Client: The target is 2-amino-4-hydroxy-6-hydroxymethyldihydropteridine pyrophosphokinase, from Alphaproteobacteria.
Target sequence: MNKILVGIGGNLIPEGYSSLQDGLDAAIEMLEKYGIREVHCSSWYETSPVPKSDQPLFRNAVFSAVTDANPLQLLERLNDIEARIGRVRTTRNAARVLDLDILDFNAQLVDLENLTIPHPRMHLRAFVLIPLQEIRADYIHPVTKKPIISLINDLPDEQEISRLPG
Starting binder sequence: QKLDLSTFRFSKKARKFVKPETIRRGLEKFYEAARAADSPADRKAGFELLRESFGKVIVDEGNWDQIEKAFSQ

Predicted complex (target, then binder):
């Protein structure tokens, strides 16, 4: 069993859902069908776009889980969940309304053409680090060897984030 | 040598994003792991990791004095 950390977020209501949260919850519910089990999800956070823009506010969380998948299989499974939730019925491809990002895989370094773990920008993003701190206060970044709170202390300025009620 | 983490004060940046009690829980795990080491050399290595990891987060000199006394054995 491989231990994983995954970031989840979105800022658009997916087609067929009544709210942003309903789409995000549906994505979490799909994980078991993809062999992603023992899911422990942080609180949900409302966050401003990074970099700053006129996009709607995001909802973000981080979850821990276990899987038998290897890194590329995991990426493929998460991409399929994104495609299913973010599906649009028109001929044009919609922007993805759901993002599932592999943050950590067994505390190992992965550097492949289409997959870099740990996520190369996670240390810059409050919408990753703050939820991650909530569920893994003991997290140590495998490259910098810094604990999560040190990474948070080094976050770039001007990132707005607030925890949503439970 | 007990460490009274309830009195620890943290940087403005850390407190902006994380409640002090959550920071304290993370610090406690690092501290306890370092103190549980079997040898003086391993405890010293654990202290150095703790100092490197929290050097910019724990800004109060008295807090650092407390930690350093615990590892100066």
């Amino acid at each position: 069993m491989n231990k994983i950390l995954v970031g989840i977020g979105g800022n658009l209501i997916p087609e067929g859902y009544s709210s942003l949260q309903d789409g995000l919850d549906a994505a979490i519910e799909m994980l078991e069908k993809y062999g992603i089990r023992e899911v422990h999800c942080s609180s949900w956070y409302e966050t401003s776009p990074v970099p700053k823009s006129d996009q709607p506010l995001f909802r973000n969380a981080v979850f821990s889980a276990v899987t038998d998948a290897n890194p590329l299989q995991l990426l493929e499974r998460l991409n399929d969940i994104e495609a299913r939730i973010g599906r649009v019925r028109t001929t044009r491809n919609a922007a993805r309304v759901l993002d599932l990002d592999i943050l950590d895989f067994n505390a190992q370094l992965v550097d492949l053409e289409n997959l870099t773990i740990p996520h190369p920008r996670m240390h810059l993003r409050a919408f990753v680090l703050i939820p991650l701190q909530e569920i893994r206060a003991d997290y140590i970044h495998p490259v910098t060897k810094k604990p999560i709170i040190s990474l948070i202390n080094d976050l770039p300025d001007e990132q707005e984030i607030s925890r949503l009620p439970g | 040598q007990k460490l009274d983490l309830s009195t620890f004060r943290f940087s403005k940046k850390a407190r902006k994003f994380v409640k002090p009690e959550t920071i304290r829980r993370g610090l406690e795990k690092f501290y306890e792991a370092a103190r549980a080491a079997d040898s003086p050399a391993d405890r010293k290595a654990g202290f150095e990791l703790l100092r490197e990891s929290f050097g910019k987060v724990i800004v109060d000199e008295g807090n650092w004095d407390q930690i350093e006394k615990a590892f100066s054995q």
Every structure and effect discussed here is computed by a structure prediction model; no binding has been measured.

Client: For my report I need a short answer on step one: what is the expected effect on binding of S to N at position 53?

Consultant: Expected to have no real effect, so the starting design remains the best design so far. Binder S53, on helix 3, packs against the target's loop residue P147. N53 keeps that contact, and its backbone gains a hydrogen bond to target S150, while F30 of the binder also comes to rest on D138. Serine and asparagine are both small and polar, which may be why the swap is tolerated.

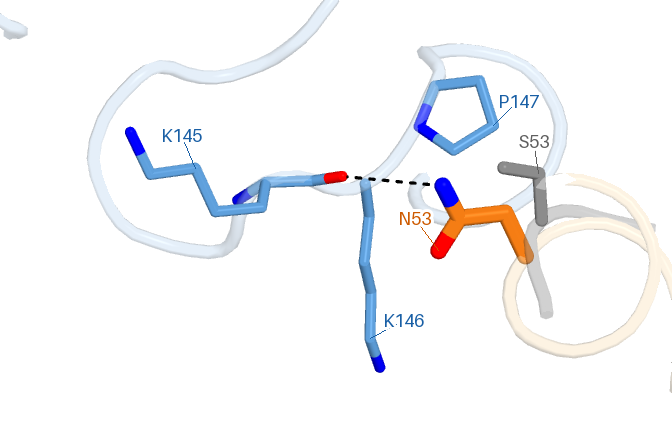
Close-up of S to N at position 53, with the old side chain in gray, the new one in orange and target residues K145, K146 and P147 in blue. Each close-up shows one of several predicted models, with close polar atoms joined by dashes; the text counts only contacts that most of the models share.

Client: The next step combines G to E at position 26, F to M at position 30 and F to I at position 54. Should I expect it to leave binding to the target intact, or change it?

Consultant: Change it, much for the worse, by prediction; the starting design stays in place. On helix 2, G26 only grazes target A137, while F30 packs on I140 and P147. On helix 3, F54 covers P147 and I149. The model can't place the triple variant reliably, so its new contacts can't be read. The loss of two aromatic rings that rest on P147 may contribute, but the three mutations aren't separated.

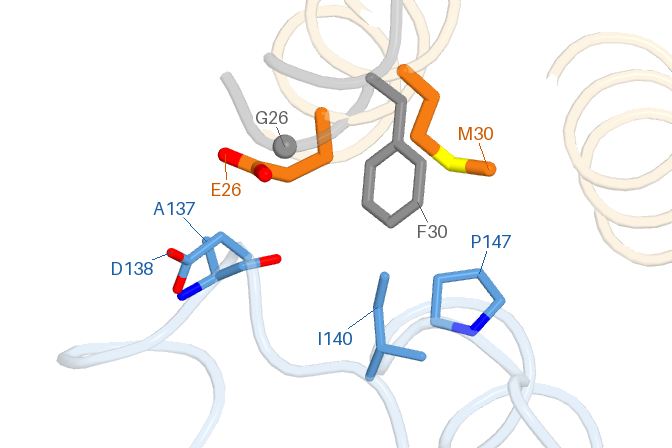
Close-up of F to M at position 30 and G to E at position 26, with target residues A137, D138, I140 and P147.

Client: Now K to M at position 13, F to L at position 17 and K to L at position 19. Is this variant predicted to lose affinity for the target?

Consultant: Yes, affinity is predicted to be lost, and the starting design is kept. On helix 1, the K13 side chain hydrogen-bonds to the backbone of target N153 and L155 and forms a salt bridge with D157. F17, on the same helix, packs among I130, I152, L155 and I161. K19, in the loop that follows, sits near R163, a residue of like charge. The variant's pose is uncertain. Methionine can't replace lysine's charge opposite D157, which is one plausible reason, though the shares of the three mutations are unknown.

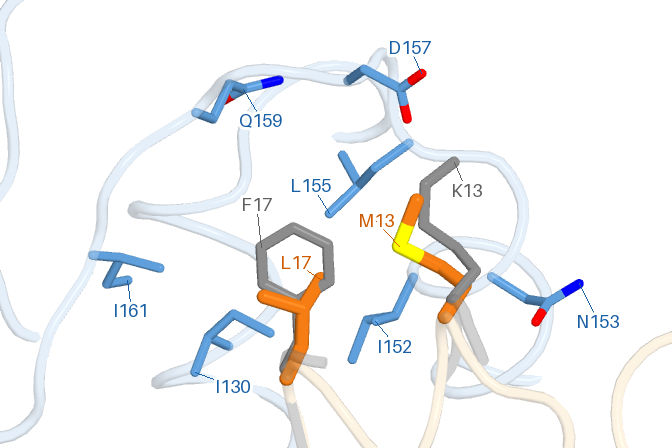
Close-up of F to L at position 17 and K to M at position 13, with target residues I130, I152, N153, L155, D157, Q159 and I161.

Client: I'm deciding whether to order the variant with K to E at position 13, I to L at position 23 and S to N at position 53. Is it predicted to bind better or worse than the best design so far?

Consultant: Much worse, by prediction, so the starting design still leads. K13 is the lysine that pairs with target D157, I23 on helix 2 packs on I149, and S53 touches P147. No dependable arrangement emerges for the variant. S to N at position 53 made little difference alone, so suspicion falls on the other two. Glutamate at position 13 would set a negative charge near negative D157, a likely but unproven cause.

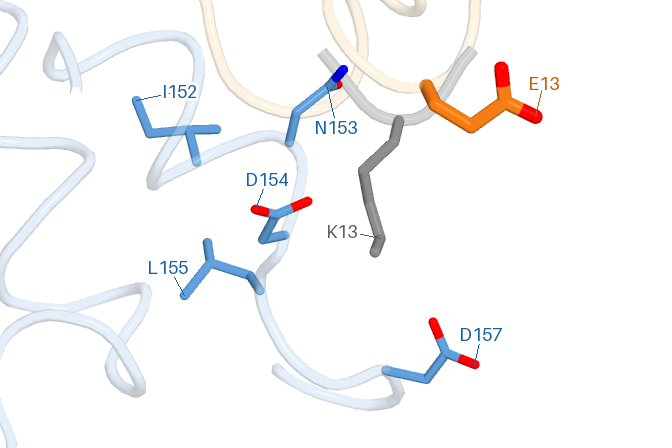
Close-up of K to E at position 13, with target residues I152, N153, D154, L155 and D157.

Client: Next is a single mutation, S to N at position 11. Does it show enhanced predicted affinity over the best design so far?

Consultant: No, diminished, and the starting design is retained. S11 lies in the loop before helix 1 and hydrogen-bonds to target N153. With N11, the model no longer settles on a trustworthy pose, so the fate of that bond is unclear. Asparagine is also polar but larger, so a lack of room beside N153 is a reasonable inference.

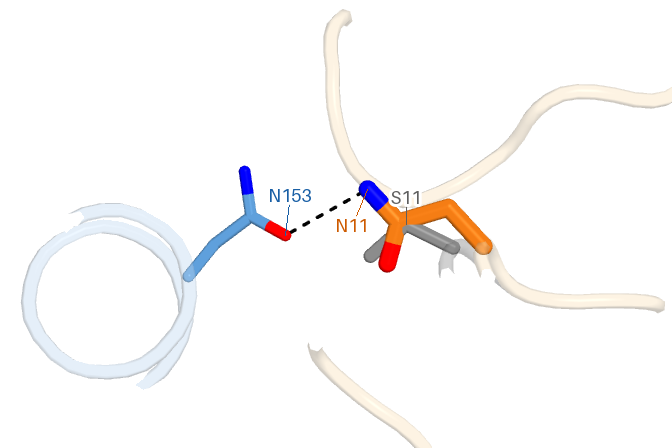
Close-up of S to N at position 11, with target residue N153.

Client: For the report again: what is the expected effect of K to N at position 13, V to A at position 18 and I to E at position 23, taken together?

Consultant: Expected to diminish binding severely; the starting design carries on. K13 holds N153, L155 and D157. V18, in the loop after helix 1, packs on Q133, I149 and I152, and I23 also rests on I149. The variant can't be positioned with confidence. Putting a charged glutamate where isoleucine meets greasy I149 is probably costly, although the other two mutations may matter as much.

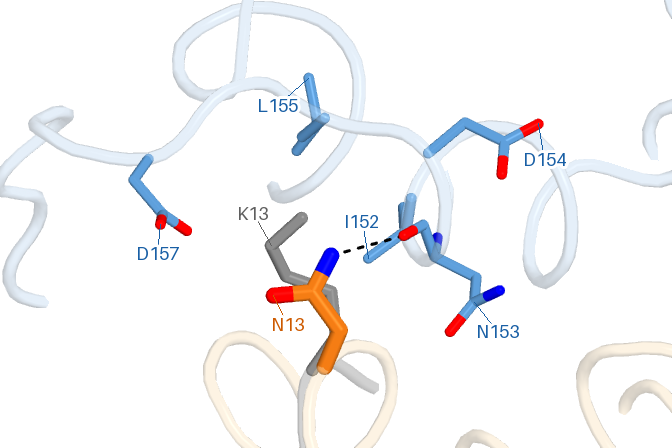
Close-up of K to N at position 13, with target residues I152, N153, D154, L155 and D157.

Client: With I to W at position 23, G to M at position 26 and S to T at position 53, should I expect binding to stay intact, or change?

Consultant: Change, and much for the worse, according to the model. The starting design is still the one to build on. I23 packs on I149, G26 lightly touches A137, and S53 sits against P147. The prediction gives no firm pose for the variant. Tryptophan and methionine are far bulkier than the residues they replace, so crowding along helix 2 is a fair guess, with no way to apportion the blame.

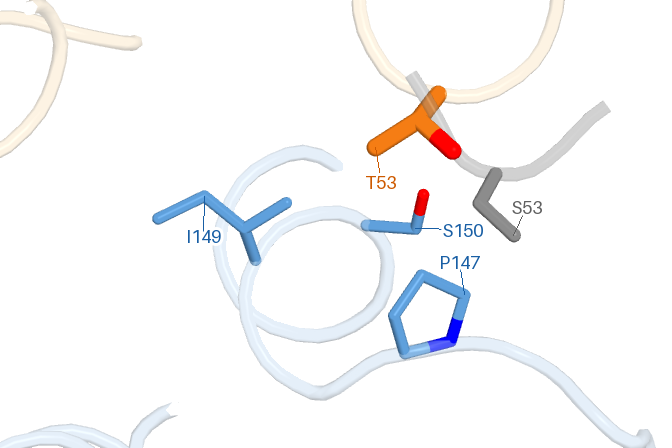
Close-up of S to T at position 53, with target residues P147, I149 and S150.

Client: The next step is F to Y at position 54 alone. Is that variant predicted to lose affinity for the target?

Consultant: No, it is predicted to gain affinity, and it becomes the best design so far. Y54 packs on P147 and I149 just as F54 does, so the listed contacts don't explain the gain. What can be said is that tyrosine keeps the aromatic ring and adds a polar hydroxyl, which this spot evidently accommodates in the model.

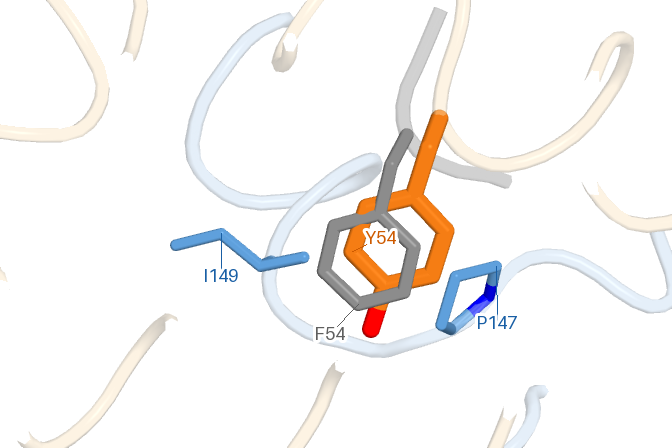
Close-up of F to Y at position 54, with target residues P147 and I149.

Client: On top of Y54, I could order F to Y at position 17, T to S at position 22 and G to A at position 26. Is the prediction better or worse binding?

Consultant: Better; predicted binding improves, and all three mutations are carried forward. Y17 keeps F17's packing on I130, I152 and I161 and now also packs on L155. S22, on helix 2, still just brushes Q133, as T22 does. A26 packs on A137, where G26 has only a slight contact. The small methyl group of alanine may fill a little space there, but the gain belongs to the set, not to any one mutation.

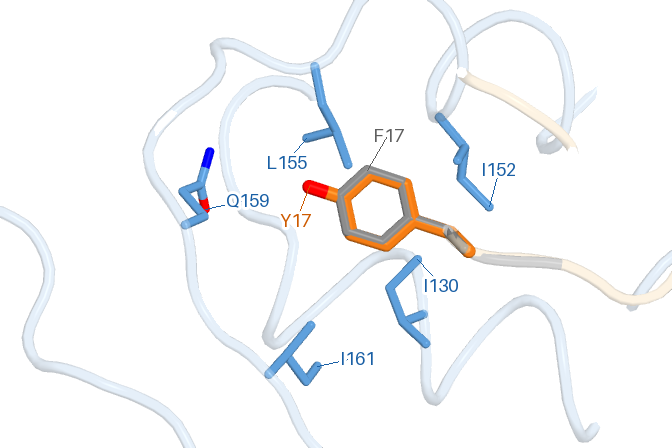
Close-up of F to Y at position 17, with target residues I130, I152, L155, Q159 and I161.

Client: Then K to E at position 12, R to K at position 24 and K to R at position 69. Does this variant show enhanced predicted affinity?

Consultant: Yes, enhanced, and it becomes the best design so far. Yet none of these positions, on helices 1, 2 and 4, has a steady contact with the target before or after. R to K and K to R preserve positive charge, while K to E reverses it. The contacts don't explain the improvement, and the mutations aren't tested apart.

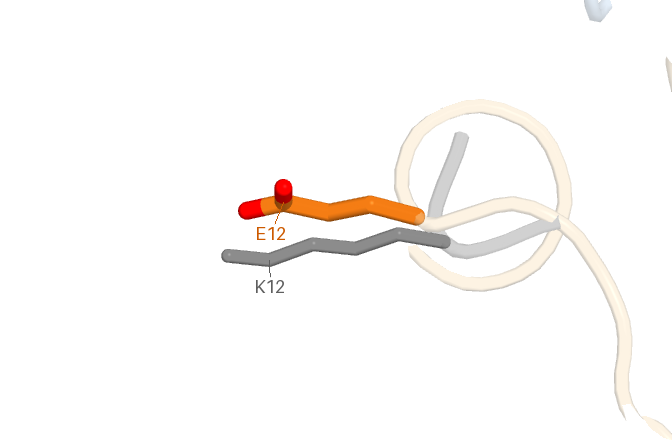
Close-up of K to E at position 12, where no target residue is close enough to be drawn.

Client: What is the expected effect on binding of S to V at position 22, made alone?

Consultant: Expected to diminish binding, so S22 stays. V22 makes marginal contact with Q133 and A137, where S22 reaches only Q133, and the backbone of S53 gains a hydrogen bond to S150. More contact doesn't bring a better prediction here. Valine lacks serine's hydroxyl, and a greasy side chain may suit the surroundings of polar Q133 poorly.

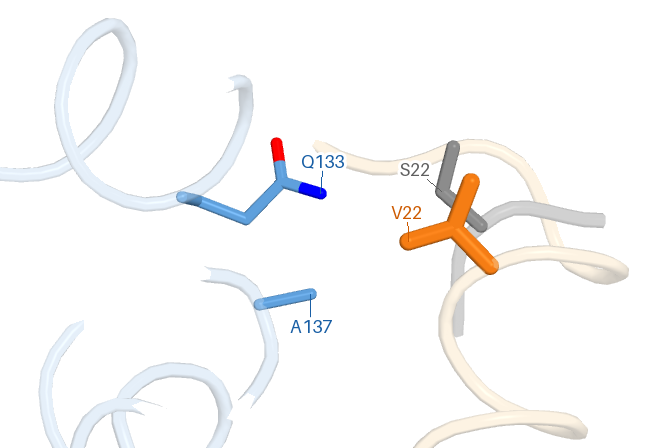
Close-up of S to V at position 22, with target residues Q133 and A137.

Client: Should I expect K to H at position 16, Y to I at position 17 and V to Q at position 57 to leave binding intact, or change it?

Consultant: Change it, greatly for the worse, by prediction; the best design so far is unchanged. K16 merely skims target E158. Y17 packs on I130, I152, L155 and I161, and its side chain hydrogen-bonds to the backbone of Q159. V57, on helix 3, packs on I149 and N153. The variant has no reliable pose. Isoleucine offers neither the ring nor the hydroxyl of Y17, a plausible part of the loss, but the other mutations can't be excluded.

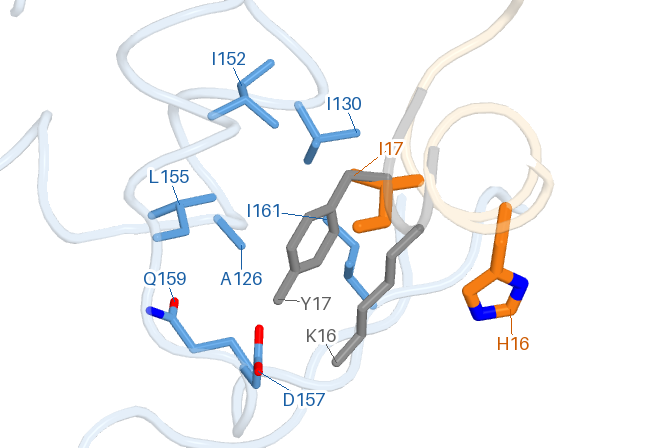
Close-up of Y to I at position 17 and K to H at position 16, with target residues A126, I130, I152, L155, D157, Q159 and I161.

Client: Next, S to T at position 22, A to N at position 34 and R to K at position 51. Is this variant predicted to lose affinity?

Consultant: No, it is predicted to gain affinity, and it takes over as the best design so far. T22, the residue of the starting design, lightly touches Q133 and A137. Positions 34 and 51, on helices 2 and 3, have no steady contact with the target in either version. Elsewhere, the S53 backbone gains a hydrogen bond to S150, while A14 gives up its packing on I149. Threonine has nearly valine's shape but carries a hydroxyl, so polarity may matter at position 22, though this group doesn't isolate it.

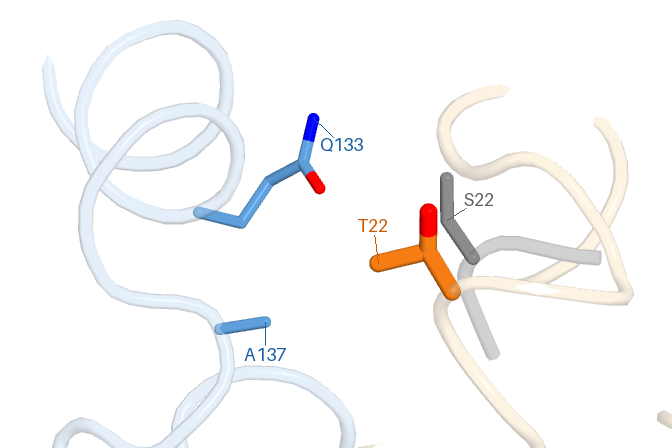
Close-up of S to T at position 22, with target residues Q133 and A137.

Client: I could also order K to S at position 13, A to L at position 14 and Y to L at position 54. Better or worse predicted binding than the best design so far?

Consultant: Worse; predicted binding drops, and the three mutations are left out. K13 packs on N153 and L155 and its side chain hydrogen-bonds to the backbone of L155; S13 retains only a faint contact with N153. L14 keeps A14's backbone hydrogen bond to N153 and adds packing on I149, I152 and N153. L54 still covers P147 and I149. But V18 loses Q133 and I149, and I23 loses I149, even as A26 gains it. The larger L14 may be displacing these neighbors, though the mutations come as a set.

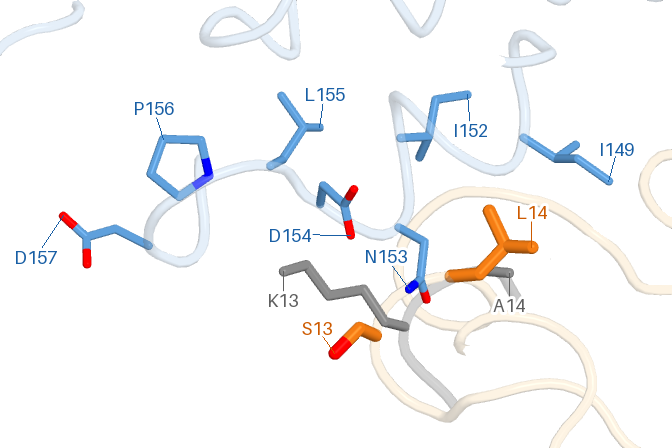
Close-up of A to L at position 14 and K to S at position 13, with target residues I149, I152, N153, D154, L155, P156 and D157.

Client: K19 sits near a target residue of like charge. Does K to I at position 19, alone, show enhanced predicted affinity?

Consultant: No, strongly diminished, so K19 remains. Removing the lysine does take a positive charge away from R163, but I19 finds only slight contact with Y45 and R163. Meanwhile K13 loses its packing on L155, A14 its backbone hydrogen bond to N153, and F30 its packing on I140. A greasy side chain probably suits this charged neighborhood badly, although that doesn't explain the more distant losses.

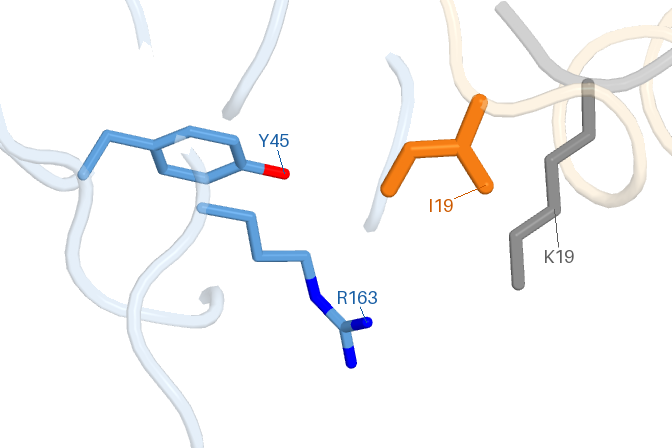
Close-up of K to I at position 19, with target residues Y45 and R163.

Client: What is the expected effect of A to S at position 26, K to E at position 29 and Y to R at position 54?

Consultant: Expected to diminish binding sharply, leaving the best design so far as it was. A26 packs on A137, K29 on helix 2 forms a salt bridge with D138, and Y54 lies over P147 and I149. The variant's own pose is not trustworthy. Glutamate at position 29 would face D138 with like charge, a likely contributor, but the step can't separate it from the other two.

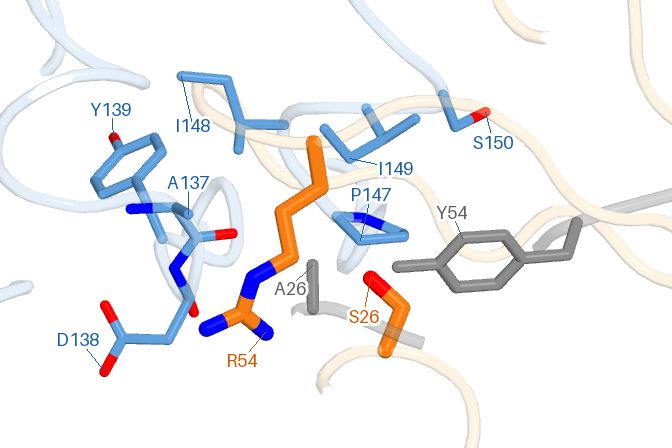
Close-up of Y to R at position 54 and A to S at position 26, laid onto the earlier design's pose, with target residues A137, D138, Y139, P147, I148, I149 and S150.

Client: Finally, S to Q at position 11, A to Y at position 26 and K to A at position 56. Should I expect binding to stay intact, or change?

Consultant: Change, much for the worse, by prediction, so none of the three is adopted. Q11 packs on N153 but lacks S11's hydrogen bond. Y26 keeps A137 and gains hydrogen bonds to both the side chain and backbone of Q133. A56, on helix 3, keeps the backbone hydrogen bond to N153 that K56 makes, and A14 gains packing on N153. Against this, V18 loses Q133 and K29 loses its salt bridge with D138. Bulky Y26 may disturb its surroundings, but the combination leaves the cause open.

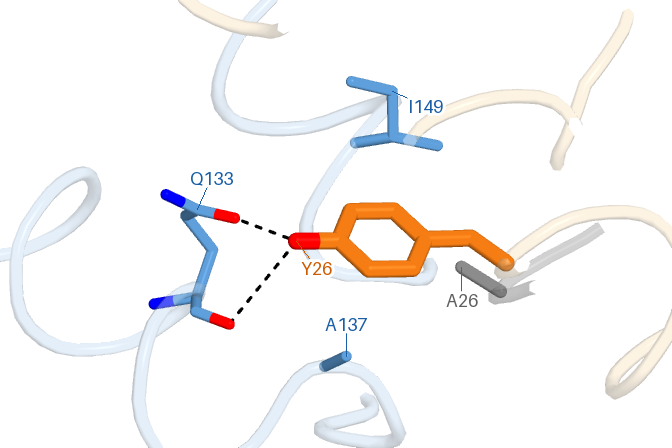
Close-up of A to Y at position 26, with target residues Q133, A137 and I149.

Client: Which design leads overall, and how does it compare with the start?

Consultant: The one reached with T22, N34 and K51. It is predicted to bind far better than the starting design, and its interface is modelled with confidence.
Final binder sequence: QKLDLSTFRFSEKARKYVKPETIKRALEKFYEANRAADSPADRKAGFELLKESYGKVIVDEGNWDQIERAFSQ

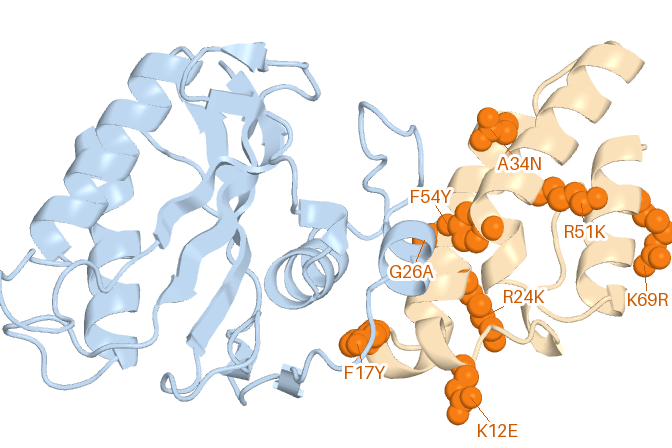
The whole final complex, with the target in pale blue, the binder in pale orange and the side chains that differ from the start as orange spheres.

Client: What, then, does this target want from a binder?

Consultant: The predictions favor aromatic side chains at 17, 30 and 54, set against the target's greasy patches: I130, I152, L155 and I161 for position 17, I140 and P147 for 30, P147 and I149 for 54. Tyrosine over phenylalanine has support from a lone mutation only at 54. Beside them, I23, V18 and V57 supply medium-sized greasy contacts around I149; every replacement tried there sits in a losing group.

Lysine is favored at 13, by N153 and L155, and at 29, opposite D138, though the alternatives were tried only in combination. K19 is worth keeping despite R163, since isoleucine alone is predicted to be much worse. Near N153, serine at 11 is preferred to the larger asparagine. Position 22 favors a small polar residue over valine, and position 53 accepts serine or asparagine. Position 26 seems to want something small, with alanine in a winning group and bulkier residues only in losing ones.

What to avoid, then, is acid near D138 or D157, charge on the greasy patches, and bulk added for contact alone: several variants gain contacts and are still predicted to bind worse.